Engineer: The target is a globin from Sphingomonadales: MKTTENALAAILEESLYAVSANDEDITPRFFERFFALHPGQRANFFHPNITCGAMVNEILQSLLGLATQESWVPTSIQSLVIAHRSYGDIPLALYDEALDLLVETLALAAGERWTTQYDAAWRTQCAELKIMIARAH

The starting design is an antibody Fv: VH: EVQLVESGGGLVQPGGSLRLSCAASGFNLSIKELHWVRQAPGKGLEWVASIFPVLLKTSYADSVKGRFTISADTSKNTAYLQMNSLRAEDTAVYYCARPRKKSLDYWGQGTLVTVSS VL: DIQMTQSPSSLSASVGDRVTITCRASQSISDDLAWYQQKPGKAPKLLIYSADSLESGVPSRFSGSRSGTDFTLTISSLQPEDFATYYCQQFYNMTATFGQGTKVEIK

Folding the sequences together gives this model.
Amino acid sequence: MKTTENALAAILEESLYAVSANDEDITPRFFERFFALHPGQRANFFHPNITCGAMVNEILQSLLGLATQESWVPTSIQSLVIAHRSYGDIPLALYDEALDLLVETLALAAGERWTTQYDAAWRTQCAELKIMIARAH
Amino acid sequence: EVQLVESGGGLVQPGGSLRLSCAASGFNLSIKELHWVRQAPGKGLEWVASIFPVLLKTSYADSVKGRFTISADTSKNTAYLQMNSLRAEDTAVYYCARPRKKSLDYWGQGTLVTVSS
Amino acid sequence: DIQMTQSPSSLSASVGDRVTITCRASQSISDDLAWYQQKPGKAPKLLIYSADSLESGVPSRFSGSRSGTDFTLTISSLQPEDFATYYCQQFYNMTATFGQGTKVEIK
């Protein structure tokens, strides 16, 4: 019998198919919303078209990896936090806000296809990732 | 503007190999399915393979399973079709296409693969 | 795999005629069916998605309908630019299976 982790991973995957079905590109939508809230952060993104797409994909794969308990995720998050210290002291609240904004962006991109089950699954994984970031901060 | 540009087609011997590329622009490939569809000269459309890059999920038509491999490099926003053990019946124009609303709404120009002695 | 049976394989019609092309799915596919037009040397062009929804920029003489597993593309008044090959395509199970195609020729 599959464990709770496999059921959660399946829900996350299904939700990404729902996002993919629409014409929305989540990467520019996420960063438009992020920079509207935090205009000073633009200076930290020198090549936004390529770098932003890779960052969104890396964060999504980290959240998926947490659902399947992949061993590389904690080390990857530590490296992320250390690398971002080079942009100055980034407050912990900014990481939390970015993750919440990412989930909101997925929901908006999926539109009517987004369910309360999808929302709960992503919020669960984001809560786990926020704890990891806090410990590495 | 969404664009898909195929490259890598050409003439190859039976049993040979070829790699096709599909360069995407105007959207992030990682959270979109990318499909390969082929059309032999004078014949209909045949779906070949698909990938969902962020999930690393792939699917293949029975006619190409075990011989073709679809992959993506999200850092280059490019998908690939590695074609091995090529046969004369693989001769076709190969298109890459992106779905929207469960239909293939963006197509590349196609690249010709000819498998001939 | 889901099989899509398209008919007829070809037809001849005059400008102004009503043209009907059908596709039958081997199982239920909900409304997950698209219709494409292809002219020689060109990539296919989407006409209809979700069985009956007209793609932006496609003339209103094109329409789609569904009855169970039977799907129909209708051209209400055939124009000279409409002779082409038409394909149905299912997208229900993450594989994209095409019908065999219907070549529409002008008499």

How does it sit?

Analyst: Every structure and outcome here is predicted rather than measured, and numbering is sequential along each chain. Contact comes from heavy-chain loops, with no light-chain contribution. Heavy-chain Ile31, Phe52, Val54 and Leu55 cover a largely hydrophobic helical patch including target Leu16, Tyr17, Ile26 and Leu60. Heavy-chain Asn28, Ser30 and Lys32 add hydrogen bonds, while Lys57 and Arg98 form salt bridges with target Glu13 and Asp23, respectively.

Engineer: What does heavy-chain Ser30Leu do in CDR-H1?

Analyst: It ranks higher and becomes the parent sequence. Serine hydrogen-bonds to target Asn57; leucine gives up that bond but rests against both Asn57 and Leu60. Extra hydrophobic coverage probably outweighs the loss.

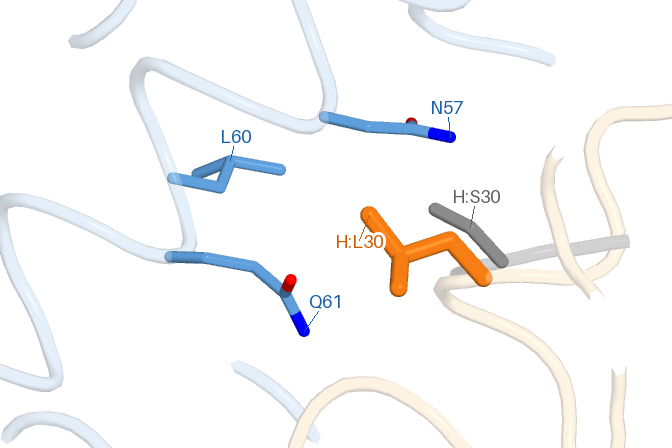
Heavy-chain Ser30Leu, with the old side chain gray, the new one orange, and target Asn57, Leu60 and Gln61 blue. Throughout, dashed lines are the polar contacts of just the one model drawn; a bond that most other predictions lack is treated as absent in the text.

Engineer: And heavy-chain Asn28Glu, in the same loop?

Analyst: The modelled interface improves, so this mutation is kept too. Asparagine bonds to target Thr27 and Asn57. Glutamate leaves Asn57, keeps Thr27, and hydrogen-bonds to the target backbone at Ile26 and Thr27, while its own backbone bonds to Asp25. That network apparently offsets Asp25's nearby negative charge.

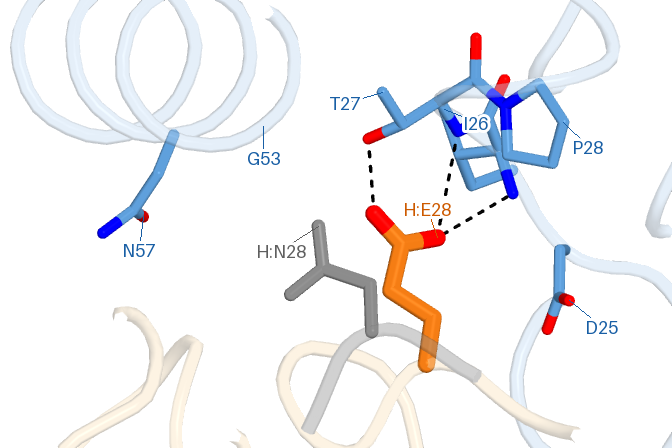
Heavy-chain Asn28Glu beside target Asp25, Ile26, Thr27 and Asn57.

Engineer: How about heavy-chain Ile31Phe?

Analyst: It ranks about level, and the parent sequence stands. Isoleucine touches target Leu16, Val19 and Ile26, with a backbone bond to Ser20. Phenylalanine retains only Ile26 and reaches Leu60, seemingly an even trade.

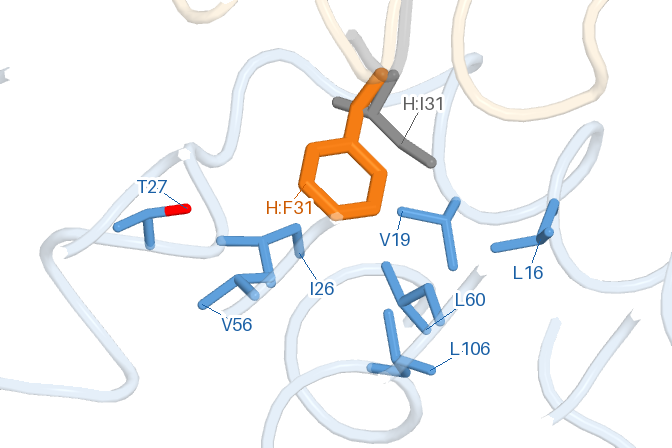
Heavy-chain Ile31Phe among target Leu16, Val19, Ile26 and Leu60.

Engineer: What happens with heavy-chain Phe52Tyr in CDR-H2?

Analyst: This candidate scores far below the parent sequence. Either ring lies against target Leu16, Tyr17 and Ser20. Tyrosine adds a hydrogen bond to Leu16's backbone, while heavy-chain Ile31 loses target Val19. Burying a hydroxyl may be costly, but the contacts hardly explain so large a drop.

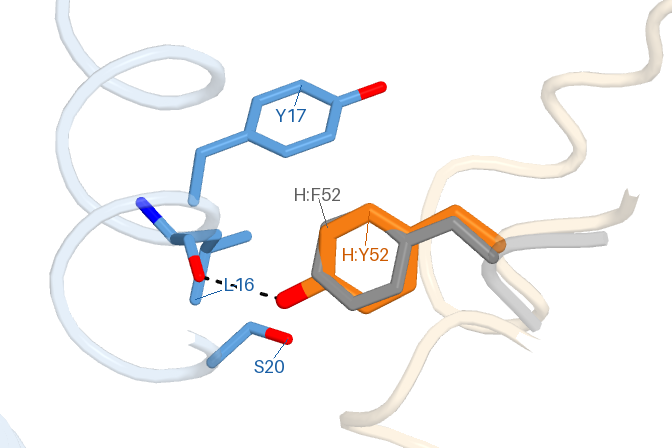
Heavy-chain Phe52Tyr with target Leu16, Tyr17 and Ser20.

Engineer: And heavy-chain Lys57Tyr, further along that loop?

Analyst: It ranks far lower. Tyrosine touches and hydrogen-bonds to target Glu13, but lysine's salt bridge is gone, suggesting that the positive charge matters.

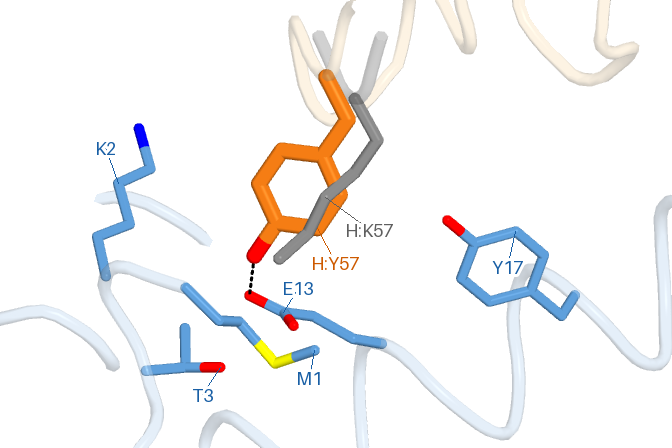
Heavy-chain Lys57Tyr near target Glu13 and Tyr17.

Engineer: What about heavy-chain Arg100His in CDR-H3?

Analyst: The ranking is essentially unchanged, so arginine stays. Histidine still meets target Asp23 but lacks arginine's salt bridge to it, which therefore looks dispensable.

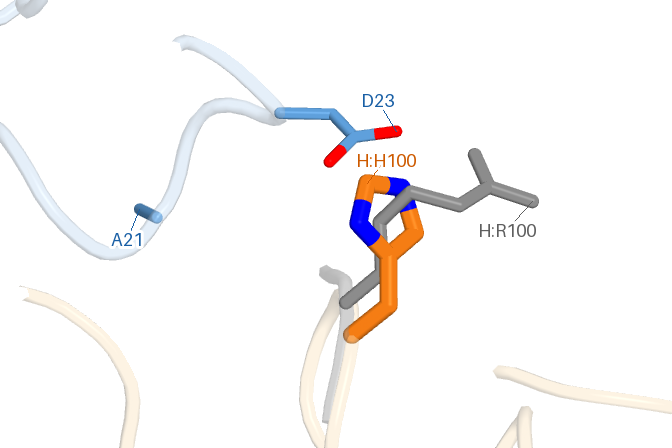
Heavy-chain Arg100His beside target Ala21 and Asp23.

Engineer: How does heavy-chain Pro99Asp fare next door?

Analyst: It scores above the parent sequence and is carried forward. Neither residue contacts the target consistently. However, heavy-chain Arg100 gains a hydrogen bond to target Ala21's backbone, and heavy-chain Lys101 settles against Ala21, despite approaching positively charged target Arg113. Heavy-chain Ile31 loses its bond to target Ser20. Replacing the rigid proline may let CDR-H3 seat differently.

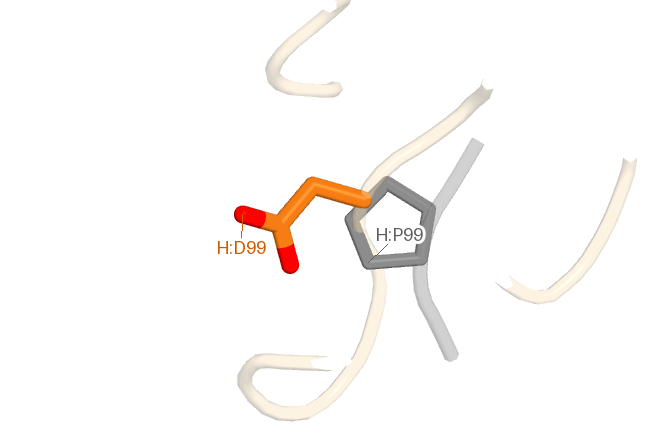
Heavy-chain Pro99Asp, with no target residue close enough to draw.

Engineer: What does heavy-chain Ile31Phe do on this new background?

Analyst: It again scores about level and is not adopted. The ring exchanges target Leu16 and Val19 for Leu60 while keeping Ile26, so its bulk seems merely to shift the packing.

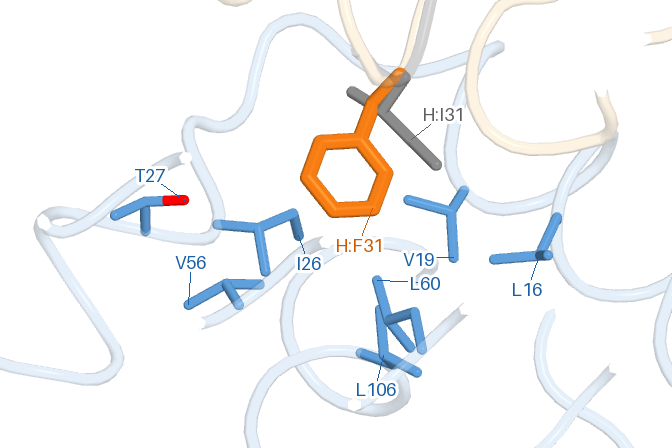
Heavy-chain Ile31Phe with target Leu16, Val19, Ile26 and Leu60.

Engineer: And heavy-chain Arg100Lys?

Analyst: Predicted affinity holds steady, and arginine remains. In this parent sequence, arginine lies along target Ala21, Asn22 and Asp23 and bonds to Ala21's backbone. Lysine drops that bond and the Asn22 contact but forms a salt bridge with Asp23, perhaps compensating.

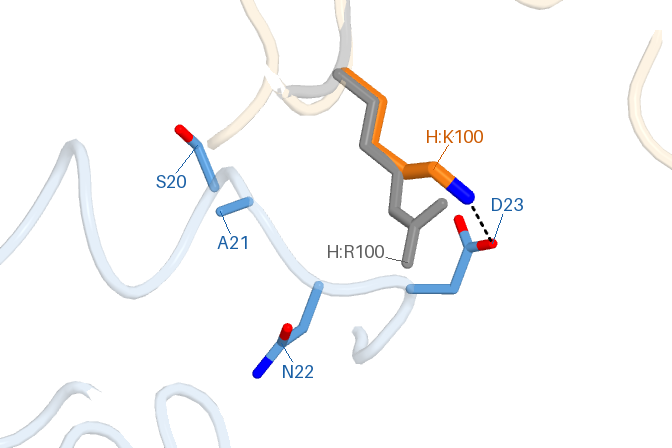
Heavy-chain Arg100Lys alongside target Ala21, Asn22 and Asp23.

Engineer: What comes of heavy-chain Glu28Asp?

Analyst: The modelled interface deteriorates. Aspartate keeps the charge and bonds to target Asp25 and Thr27, but loses those to the backbone of Ile26 and Thr27. It is probably too short to reach.

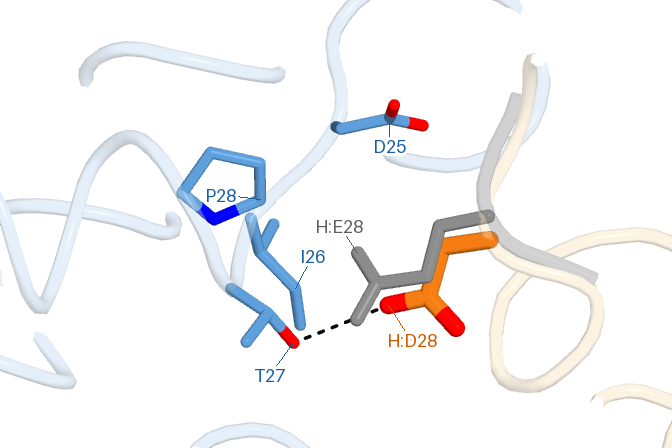
Heavy-chain Glu28Asp near target Asp25, Ile26 and Thr27.

Engineer: How about heavy-chain Leu56Asp in CDR-H2?

Analyst: This candidate roughly ties, leaving the parent sequence in place. Leucine only grazes target Gln61 and aspartate finds no lasting partner, so the position appears peripheral.

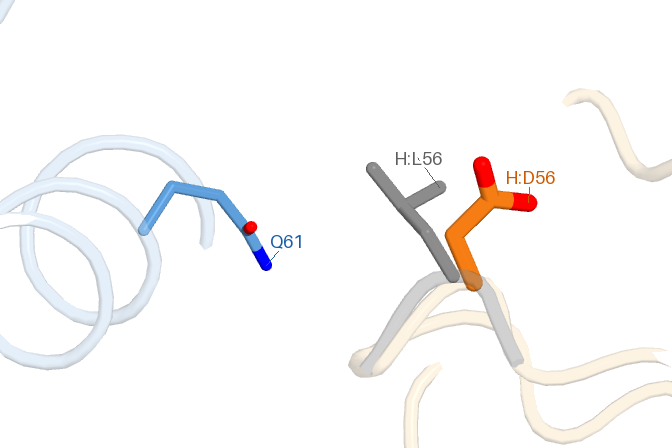
Heavy-chain Leu56Asp with target Gln61.

Engineer: And its neighbour, heavy-chain Leu55Trp?

Analyst: That mutation is expected to reduce affinity. Leucine fits against target Glu13, Leu16, Tyr17 and Leu64. Tryptophan adds Ala9 and a hydrogen bond to Glu13 but leaves Tyr17, and heavy-chain Ile31 loses target Leu16. Despite new contacts elsewhere, the larger ring may disturb the hydrophobic fit.

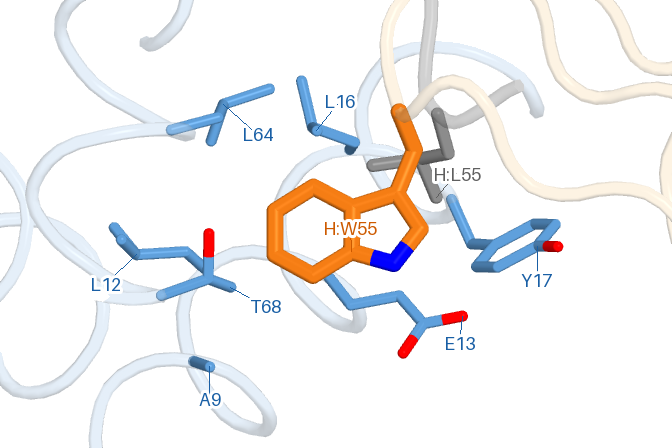
Heavy-chain Leu55Trp among target Ala9, Glu13, Leu16, Tyr17 and Leu64.

Engineer: What does heavy-chain Arg98Leu do in CDR-H3?

Analyst: It ranks lower. The salt bridge to target Asp23 disappears, with no stable contact replacing it. Heavy-chain Arg100 and Lys101 also lose interactions with target Ala21, so the bridge may anchor the loop.

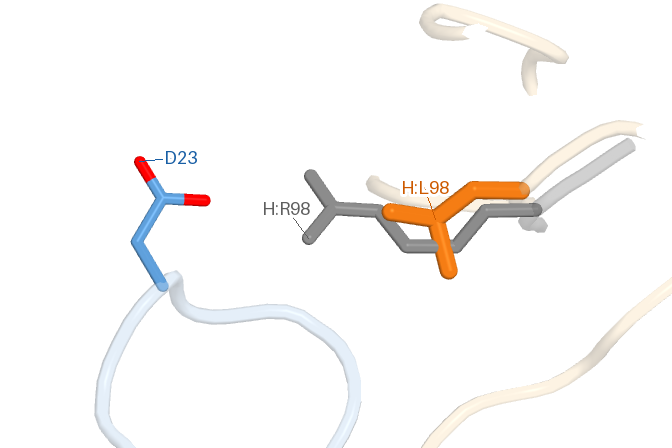
Heavy-chain Arg98Leu beside target Asp23.

Engineer: What about heavy-chain Glu28Asn, restoring the starting residue?

Analyst: The modelled interface deteriorates sharply. Asparagine bonds to target Thr27 and Asn57 but abandons Asp25 and the backbone of Ile26 and Thr27. Although other CDR-H1 residues gain contacts, heavy-chain Val54 loses its bond to target Gln61, and heavy-chain Leu55 leaves target Leu16 and Leu64. Glutamate may thus help position CDR-H2 too.

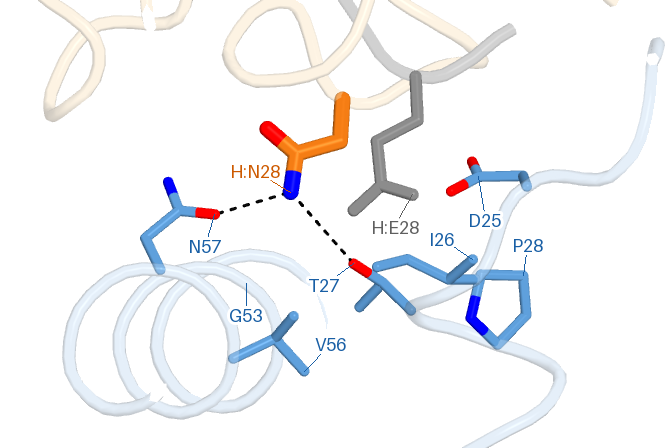
Heavy-chain Glu28Asn with target Asp25, Ile26, Thr27 and Asn57.

Engineer: And heavy-chain Val54Ile in CDR-H2?

Analyst: It scores about the same, so valine stays. Both touch target Leu16 and bond through their backbone to Gln61. Isoleucine also reaches target Leu60, without evident benefit.

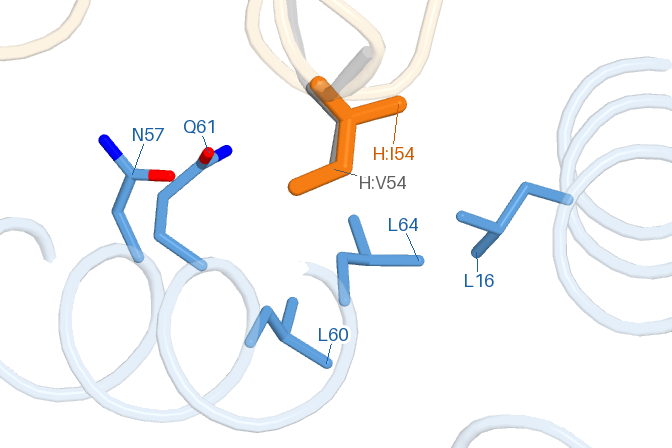
Heavy-chain Val54Ile near target Leu16, Leu60 and Gln61.

Engineer: Which design ranks highest overall?

Analyst: The one combining heavy-chain Ser30Leu, Asn28Glu and Pro99Asp. It scores far above the start, and its interface is confidently predicted. Its sequence is: VH: EVQLVESGGGLVQPGGSLRLSCAASGFELLIKELHWVRQAPGKGLEWVASIFPVLLKTSYADSVKGRFTISADTSKNTAYLQMNSLRAEDTAVYYCARDRKKSLDYWGQGTLVTVSS VL: DIQMTQSPSSLSASVGDRVTITCRASQSISDDLAWYQQKPGKAPKLLIYSADSLESGVPSRFSGSRSGTDFTLTISSLQPEDFATYYCQQFYNMTATFGQGTKVEIK

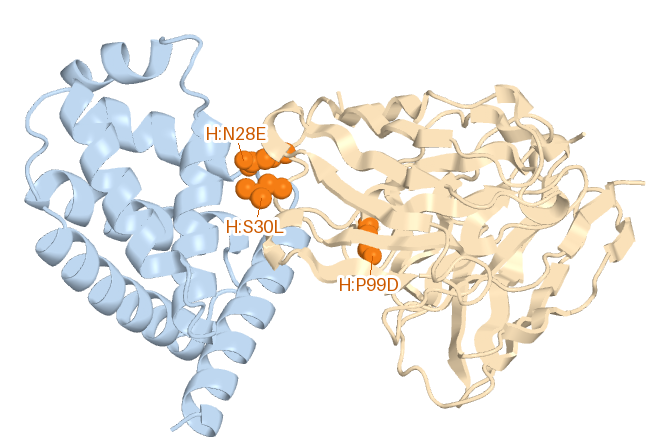
The final complex, with the target pale blue, the binder pale orange and the changed side chains as orange spheres.

Engineer: So what does this target want from a binder?

Analyst: The predictions favor hydrophobic side chains at heavy-chain 31, 52, 54 and 55 over the patch around target Leu16, with heavy-chain Leu30 alongside. Around that core, they favor heavy-chain Glu28 reaching the target backbone at Ile26 and Thr27, and positive heavy-chain Lys57 and Arg98 facing target Glu13 and Asp23. Aspartate is preferred to proline at heavy-chain 99, probably through loop shape.

Heavy-chain 31, 54, 56 and 100 tolerate the substitutions tried. The predictions disfavor shortening heavy-chain Glu28, adding a hydroxyl to Phe52, enlarging Leu55 to tryptophan, or removing the charge of Lys57 or Arg98. An added contact alone does not reliably raise a candidate's rank.